Biochemist: How does a small helical binder grip a site made largely of loops, with prolines, serines, exposed backbone and the odd lysine? The target is a thioredoxin-like fold domain-containing protein from Agaricomycetes.

Target sequence: MTCSSTSQPELTIFHNPSSPPSKTALKLLQDAVSRPYPPTSPKHEPLHFDLQVVEGPPTQDQLRSILSYVAPEGRTAAGSVFLSAHPAAEPEKPADVEAIPKLASQHPSALKWPIVVDWAGGRASVGNVDGVKAMLEELRKVRDGEVPPPEEYKPKGWFS

Starting binder, a 64-residue minibinder: MSIKEIKEKVKEILKQIIFNSYYALDIIRDNGIDLNDKDSELYDVVKDIQKLALIAEKLIKELN

In silico complex, binder last:
């Protein structure tokens, strides 16, 4: 019995066109899905993932998921993960994600851009282009059979 | 190119400089580089670049 591979990796970039590191990350992701990866190995295929580009901050629910990926022990304040050193972020150091989307809409420099998420793998890079490169390298290792793909258990959807 | 178009391009460039400066400051802090005296000059230089960009942004917004 062959399980259909319907769980193709889905990556989302929360992109800000005014942020140069966000533009760099978007280009890295677009090149990885459309050109040989790595570019120094012309016999290789592009990486296989779905790329969703969202121009704007994550929603509260998305921020909760991302926080669970980057700080799974639950002891890191959301503001410490997602907010930059911008002064607007300082007076309201939220422990929770609720205020972050509005703060980012009012002061885009207060959010760490880009935010890139591998939903299937439970990985994220927040404000770190090198983190995006590391995510792409992990996808290459899976494509090339150097590591197994992430475990995905079907029963998770009914647990709630 | 009109004066209004030039003003908008300058505002966008300054916005990008400001975003890059926060990115750099966050990377320096997140990697613990500012705990090293050698790296304190880098942090201070980035802060100065940011300060100049913020001043320029304020000035261009006041230009009508």
């Amino acid at each position: 019995m062959t399980c259909s591979s319907t769980s193709q990796p889905e990556l989302t970039i929360f992109h800000n066109p005014s942020s140069p590191p966000s533009k760099t990350a978007l280009k890295l992701l677009q090149d990885a899905v459309s050109r040989p990866y790595p570019p120094t190995s012309p016999k290789h295929e592009p990486l296989h993932f779905d790329l969703q580009v969202v121009e704007g901050p994550p929603t509260q629910d998305q921020l909760r998921s991302i926080l669970s990926y980057v700080a799974p022990e639950g002891r890191t304040a959301a503001g410490s993960v997602f907010l930059s050193a911008h002064p607007a972020a300082e007076p309201e150091k939220p422990a929770d994600v609720e205020a972050i989307p509005k703060l980012a809409s009012q002061h885009p420099s207060a959010l760490k851009w880009p935010i890139v998420v591998d939903w299937a793998g439970g990985r994220a890079s927040v404000g770190n282009v090198d983190g995006v490169k590391a995510m792409l390298e992990e996808l290459r290792k899976v494509r090339d059979g150097e590591v197994p793909p992430p475990e995905e258990y079907k029963p998770k959807g009914w647990f709630s | 190119m009109s004066i209004k178009e030039i003003k908008e391009k300058v505002k966008e460039i300054l916005k990008q400089i400001i975003f890059n400066s926060y990115y750099a400051l966050d990377i320096i802090r997140d990697n613990g580089i500012d705990l090293n005296d050698k790296d304190s000059e880098l942090y201070d230089v980035v802060k100065d670049i940011q300060k100049l960009a913020l001043i320029a942004e304020k000035l261009i917004k006041e230009l009508n």

Structural biologist: It has to cover nonpolar patches while giving polar groups partners, here using its first helix. All structures and binding effects are computed, so they may be mistaken.

Biochemist: What does mutating the binder's asparagine 20 to aspartate do?

Structural biologist: It is predicted to be very damaging. Asn20 rests against the target's Pro20, and the mutant has no reliable placement. A charge may be costly beside that nonpolar ring.

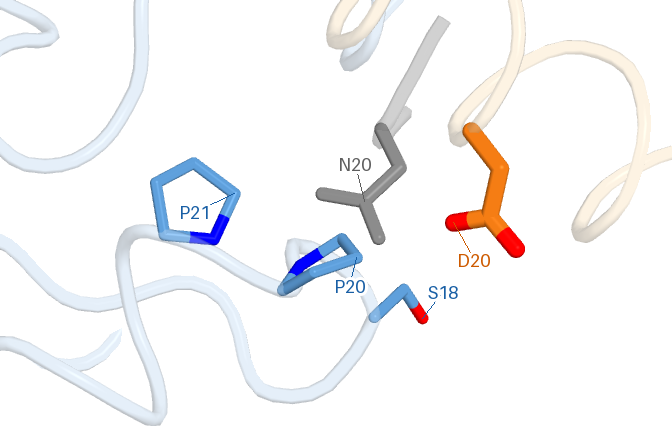
Asparagine 20 to aspartate near target Ser18, Pro20 and Pro21, with the old side chain gray, the new orange and the target blue. The close-ups each come from a single predicted structure, whose polar contacts are dashed; the text goes by what most predictions agree on, which may be fewer bonds.

Biochemist: And glutamine 16 to glutamate, phenylalanine 19 to glutamine and arginine 29 to glutamate?

Structural biologist: A large predicted loss. Phe19 nestles among the target's Asn16, Ser18, Ser19, Pro108, Ser109 and Trp113. Losing that ring is a plausible cause, though the mutations aren't separated.

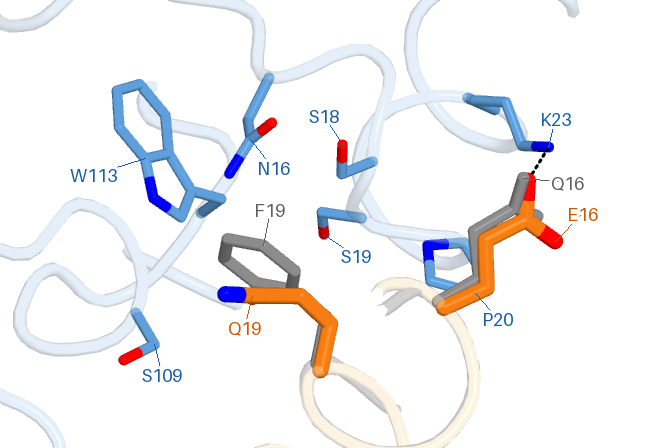
Phenylalanine 19 to glutamine and glutamine 16 to glutamate, near target Ser18, Lys23 and Trp113.

Biochemist: Arginine 29 to glutamine alone?

Structural biologist: That comes out far behind in the prediction. Arg29 only grazes the target's Ala85, so its contacts don't explain why.

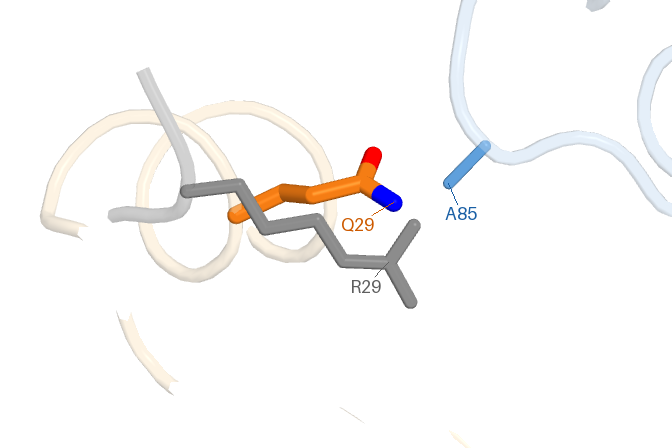
Arginine 29 to glutamine beside target Ala85.

Biochemist: What about aspartate 26 to phenylalanine?

Structural biologist: It is computed to be strongly unfavorable. Asp26 lies against the target's Ser84 and Lys112 and hydrogen-bonds to the backbone of Ala85. A phenyl ring cannot make that bond and may crowd the loop.

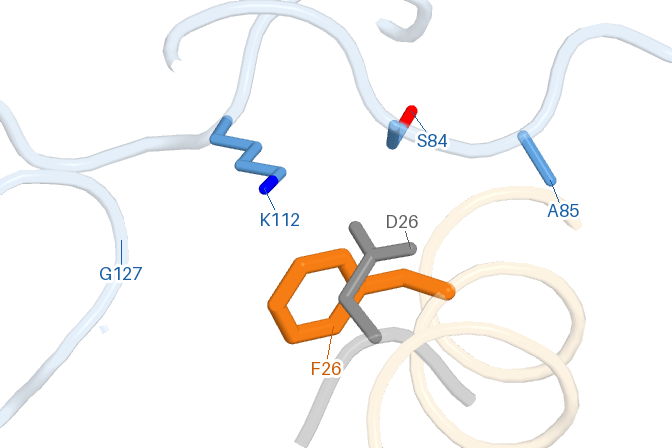
Aspartate 26 to phenylalanine near target Ser84, Ala85 and Lys112.

Biochemist: Aspartate 26 to tyrosine, with arginine 29 to leucine?

Structural biologist: The pair is predicted to diminish binding sharply, leaving no dependable pose. Tyrosine's hydroxyl probably sits too far out to replace aspartate's bond, though Leu29 may share the blame.

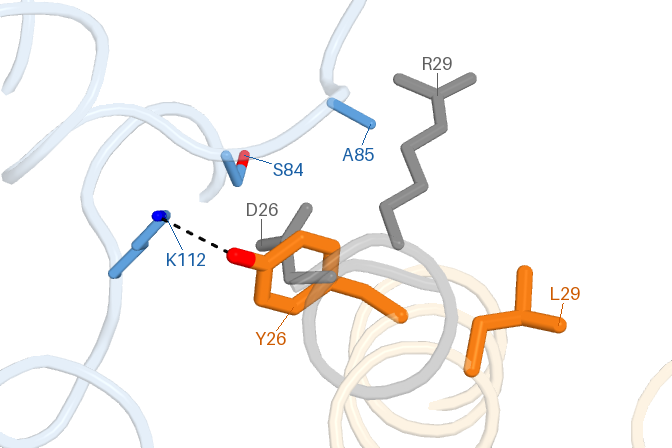
Aspartate 26 to tyrosine and arginine 29 to leucine, near target Ser84, Ala85 and Lys112.

Biochemist: Lysine 15 to alanine, glutamine 16 to phenylalanine and tyrosine 22 to tryptophan?

Structural biologist: Together they fall far behind in the prediction. Lys15 touches the target's Ser18, Gln16 hydrogen-bonds to its Lys23, and Tyr22 fits against its Ala85, His86 and Ser109. Lost polar contact or added bulk could be responsible.

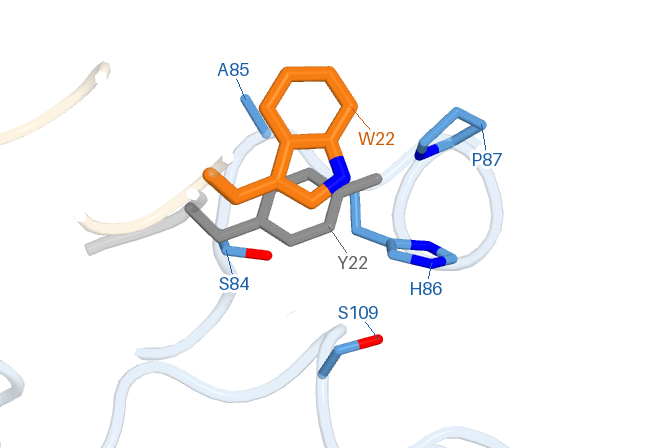
Tyrosine 22 to tryptophan near target Ala85, His86 and Ser109.

Biochemist: Glutamine 16 to glutamate, phenylalanine 19 to leucine and tyrosine 23 to asparagine?

Structural biologist: They are predicted to be severely damaging. Tyr23 covers the target's Pro21, Gly127, Asn128 and Val129, hydrogen-bonding to the Val129 backbone. Shrinking both it and Phe19 probably leaves too little buried surface.

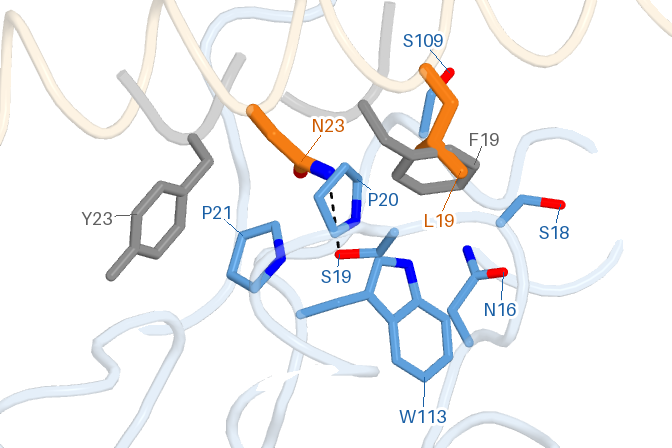
Phenylalanine 19 to leucine and tyrosine 23 to asparagine, near target Ser19, Pro21 and Trp113.

Biochemist: Glutamine 16 to methionine, tyrosine 23 to phenylalanine and aspartate 30 to valine?

Structural biologist: The predicted loss is large. Each removes a polar link to the target: Gln16's to Lys23, Tyr23's to Val129, and Asp30's salt bridge with Lys112. Their separate costs are unknown.

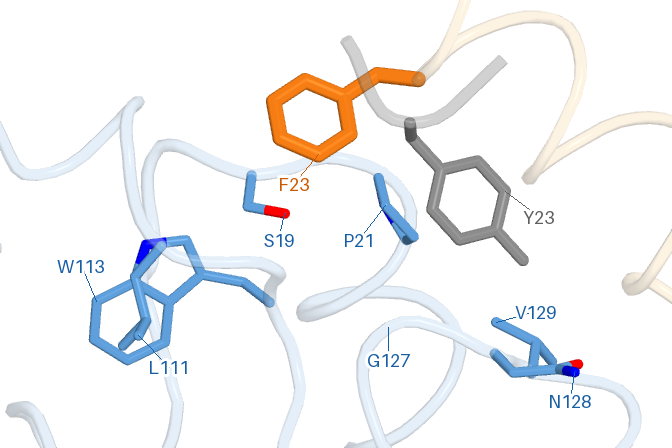
Tyrosine 23 to phenylalanine near target Pro21, Asn128 and Val129.

Biochemist: How does isoleucine 18 to glutamate fare?

Structural biologist: It is predicted to boost binding. Ile18 makes no lasting target contact, whereas Glu18 hydrogen-bonds to the target's Ser109. A carboxylate is a good acceptor for a serine hydroxyl, which likely explains the gain. This design becomes the baseline.

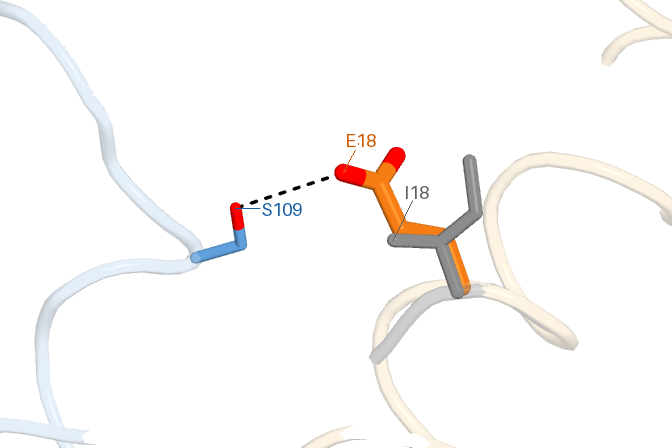
Isoleucine 18 to glutamate beside target Ser109.

Biochemist: From there, glutamate 18 to threonine, phenylalanine 19 to leucine and aspartate 30 to glutamate?

Structural biologist: That design is computed to be highly unfavorable. Threonine may not reach the target's Ser109, leucine lacks Phe19's flat face, and a longer acid could misalign the bridge to the target's Lys112.

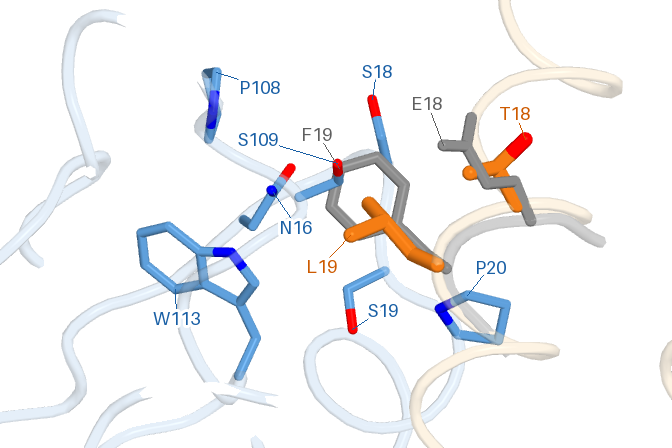
Phenylalanine 19 to leucine and glutamate 18 to threonine, near target Pro108, Ser109 and Trp113.

Biochemist: Lysine 15 to arginine, asparagine 20 to histidine and arginine 29 to lysine?

Structural biologist: These are predicted to diminish binding greatly. Histidine may crowd the target's Pro20, and Lys29 keeps a positive charge where Arg29 now lies near the target's Lys93. Without a credible pose, the cause stays open.

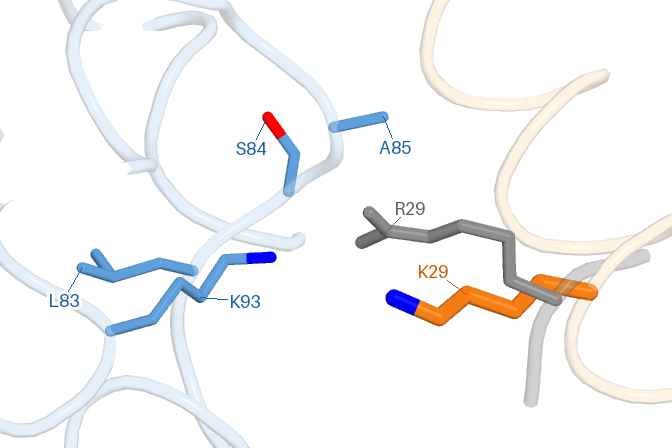
Arginine 29 to lysine near target Leu83, Ala85 and Lys93.

Biochemist: Glutamate 12 to lysine?

Structural biologist: A heavy predicted loss. Glu12 hydrogen-bonds to the target's Ser18 in the starting design but has no persistent partner in the baseline, so contacts offer no explanation.

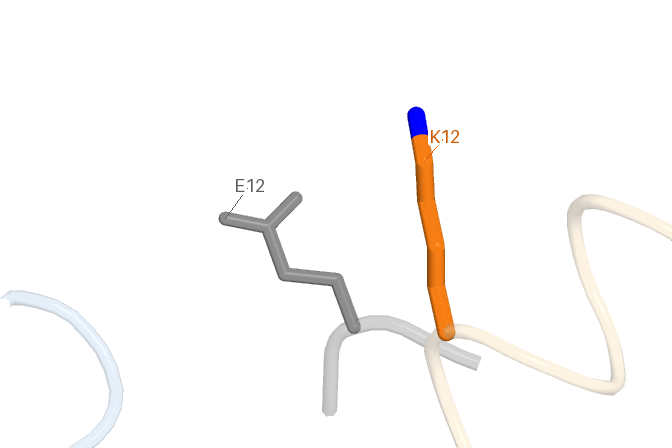
Glutamate 12 to lysine, with no target residue close enough to draw.

Biochemist: Arginine 29 to aspartate?

Structural biologist: It comes out behind in the prediction. The like-charge encounter with the target's Lys93 disappears and binder Tyr22 gains contact with the target's Pro87, but Asp29 finds no steady partner. Relieving an apparent repulsion seems insufficient.

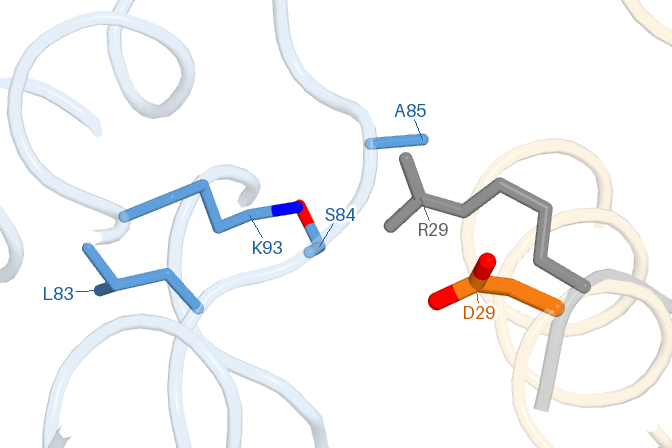
Arginine 29 to aspartate near target Leu83, Ala85 and Lys93.

Biochemist: Tyrosine 23 to tryptophan, with aspartate 26 to tyrosine?

Structural biologist: The combination is predicted to be very damaging. Both original residues hydrogen-bond to target backbone, at Val129 and Ala85 respectively, and bulkier replacements probably spoil that geometry.

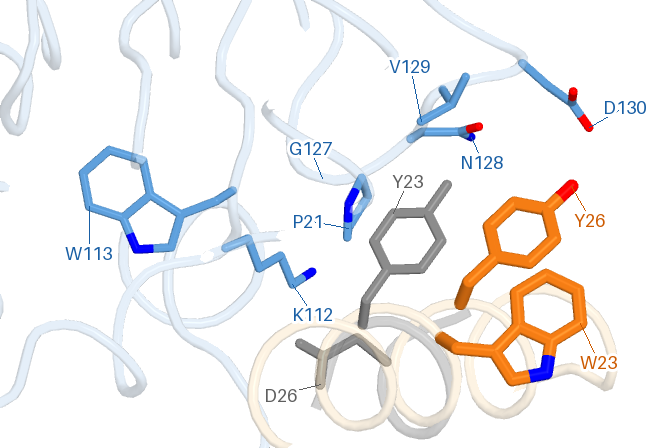
Tyrosine 23 to tryptophan and aspartate 26 to tyrosine, overlaid on the earlier pose, near target Pro21, Lys112 and Val129.

Biochemist: Lysine 15 to glutamate?

Structural biologist: It lands far behind the baseline in the prediction. Lys15 leans on the target's Ser18, and the mutant cannot be placed with confidence. That modest contact hardly accounts for such a drop.

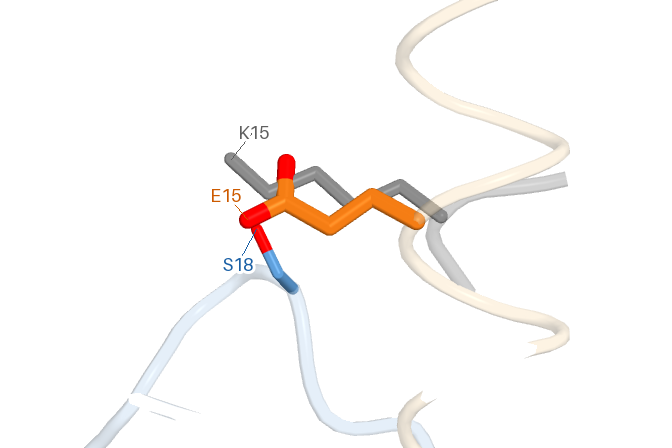
Lysine 15 to glutamate beside target Ser18.

Biochemist: Glutamine 16 to glutamate, with asparagine 20 to serine?

Structural biologist: A predicted gain, and the new baseline. Glu16 stays against the target's Pro20 and turns the hydrogen bond with its Lys23 into a salt bridge. The smaller Ser20 just brushes the target's Pro20 and Pro21. The charge pairing is an appealing explanation, but neither mutation appears alone, and Glu16 also features in two earlier losses, both lacking Phe19.

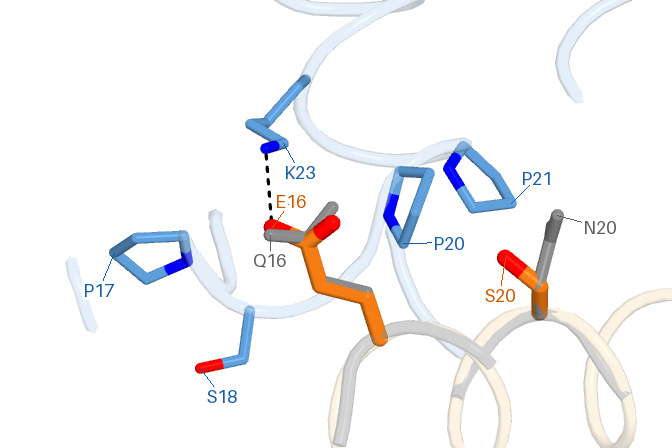
Glutamine 16 to glutamate and asparagine 20 to serine, near target Pro20, Pro21 and Lys23.

Biochemist: Glutamate 12 to lysine, lysine 15 to glutamate and serine 21 to leucine?

Structural biologist: This design is predicted to be strongly advantageous and becomes the baseline. Lys12 hydrogen-bonds to the target's Ser18 and Pro17 backbone, while Glu15 only skims Ser18. Leu21, like the serine before it, makes no stable target contact. Elsewhere, Tyr22 gains the target's Pro87, and Arg29 no longer sits near its Lys93.

Each charge reversal alone is a large predicted loss on the previous baseline. Together they preserve net charge and, about a helical turn apart, might pair with each other. Leu21 or the mutations at 16 and 20 could also make the difference.

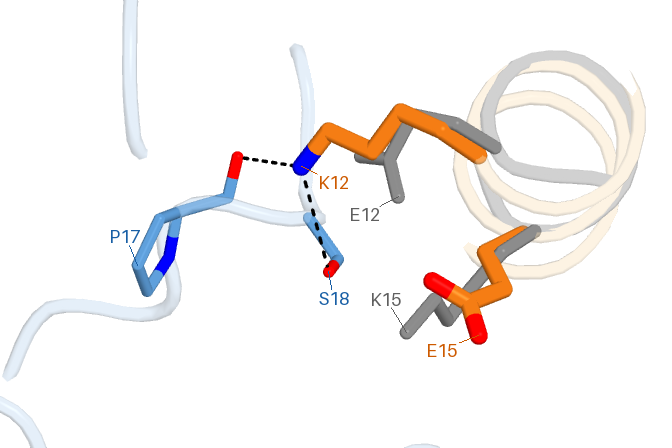
Glutamate 12 to lysine and lysine 15 to glutamate, near target Pro17 and Ser18.

Biochemist: Which design is best overall?

Structural biologist: That last one, far ahead of the start in the prediction and with a confidently modelled interface. It carries Lys12, Glu15, Glu16, Glu18, Ser20 and Leu21.

Final sequence: MSIKEIKEKVKKILEEIEFSLYYALDIIRDNGIDLNDKDSELYDVVKDIQKLALIAEKLIKELN

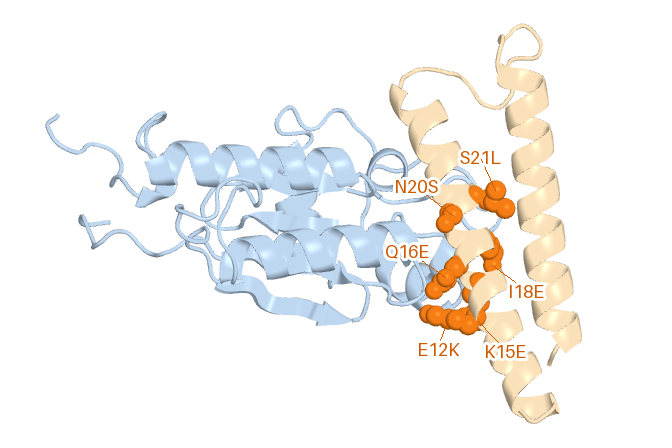
The final complex, with the target pale blue, the binder pale orange and side chains that differ from the start as orange spheres.

Biochemist: So what does this target want from a binder?

Structural biologist: The predictions favor an aromatic center with polar partners around it. Binder Phe19 sits by the target's Trp113, Tyr22 along its Ala85 to Pro87 loop, and Tyr23 reaches its Val129 backbone, although these aromatics are only ever replaced alongside other mutations. Acids suit binder positions 16 and 30, facing target Lys23 and Lys112, and positions 18 and 26, bonding to target Ser109 and the Ala85 backbone.

They also favor Lys12 in company with Glu15, a small neutral residue at 20, and keeping Arg29, which finally hydrogen-bonds to the target's Leu83 backbone despite lying near its Lys112. They disfavor aromatic bulk at 26, aspartate at 20, shrinking the central aromatics, and reversing the charge at 12 or 15 alone.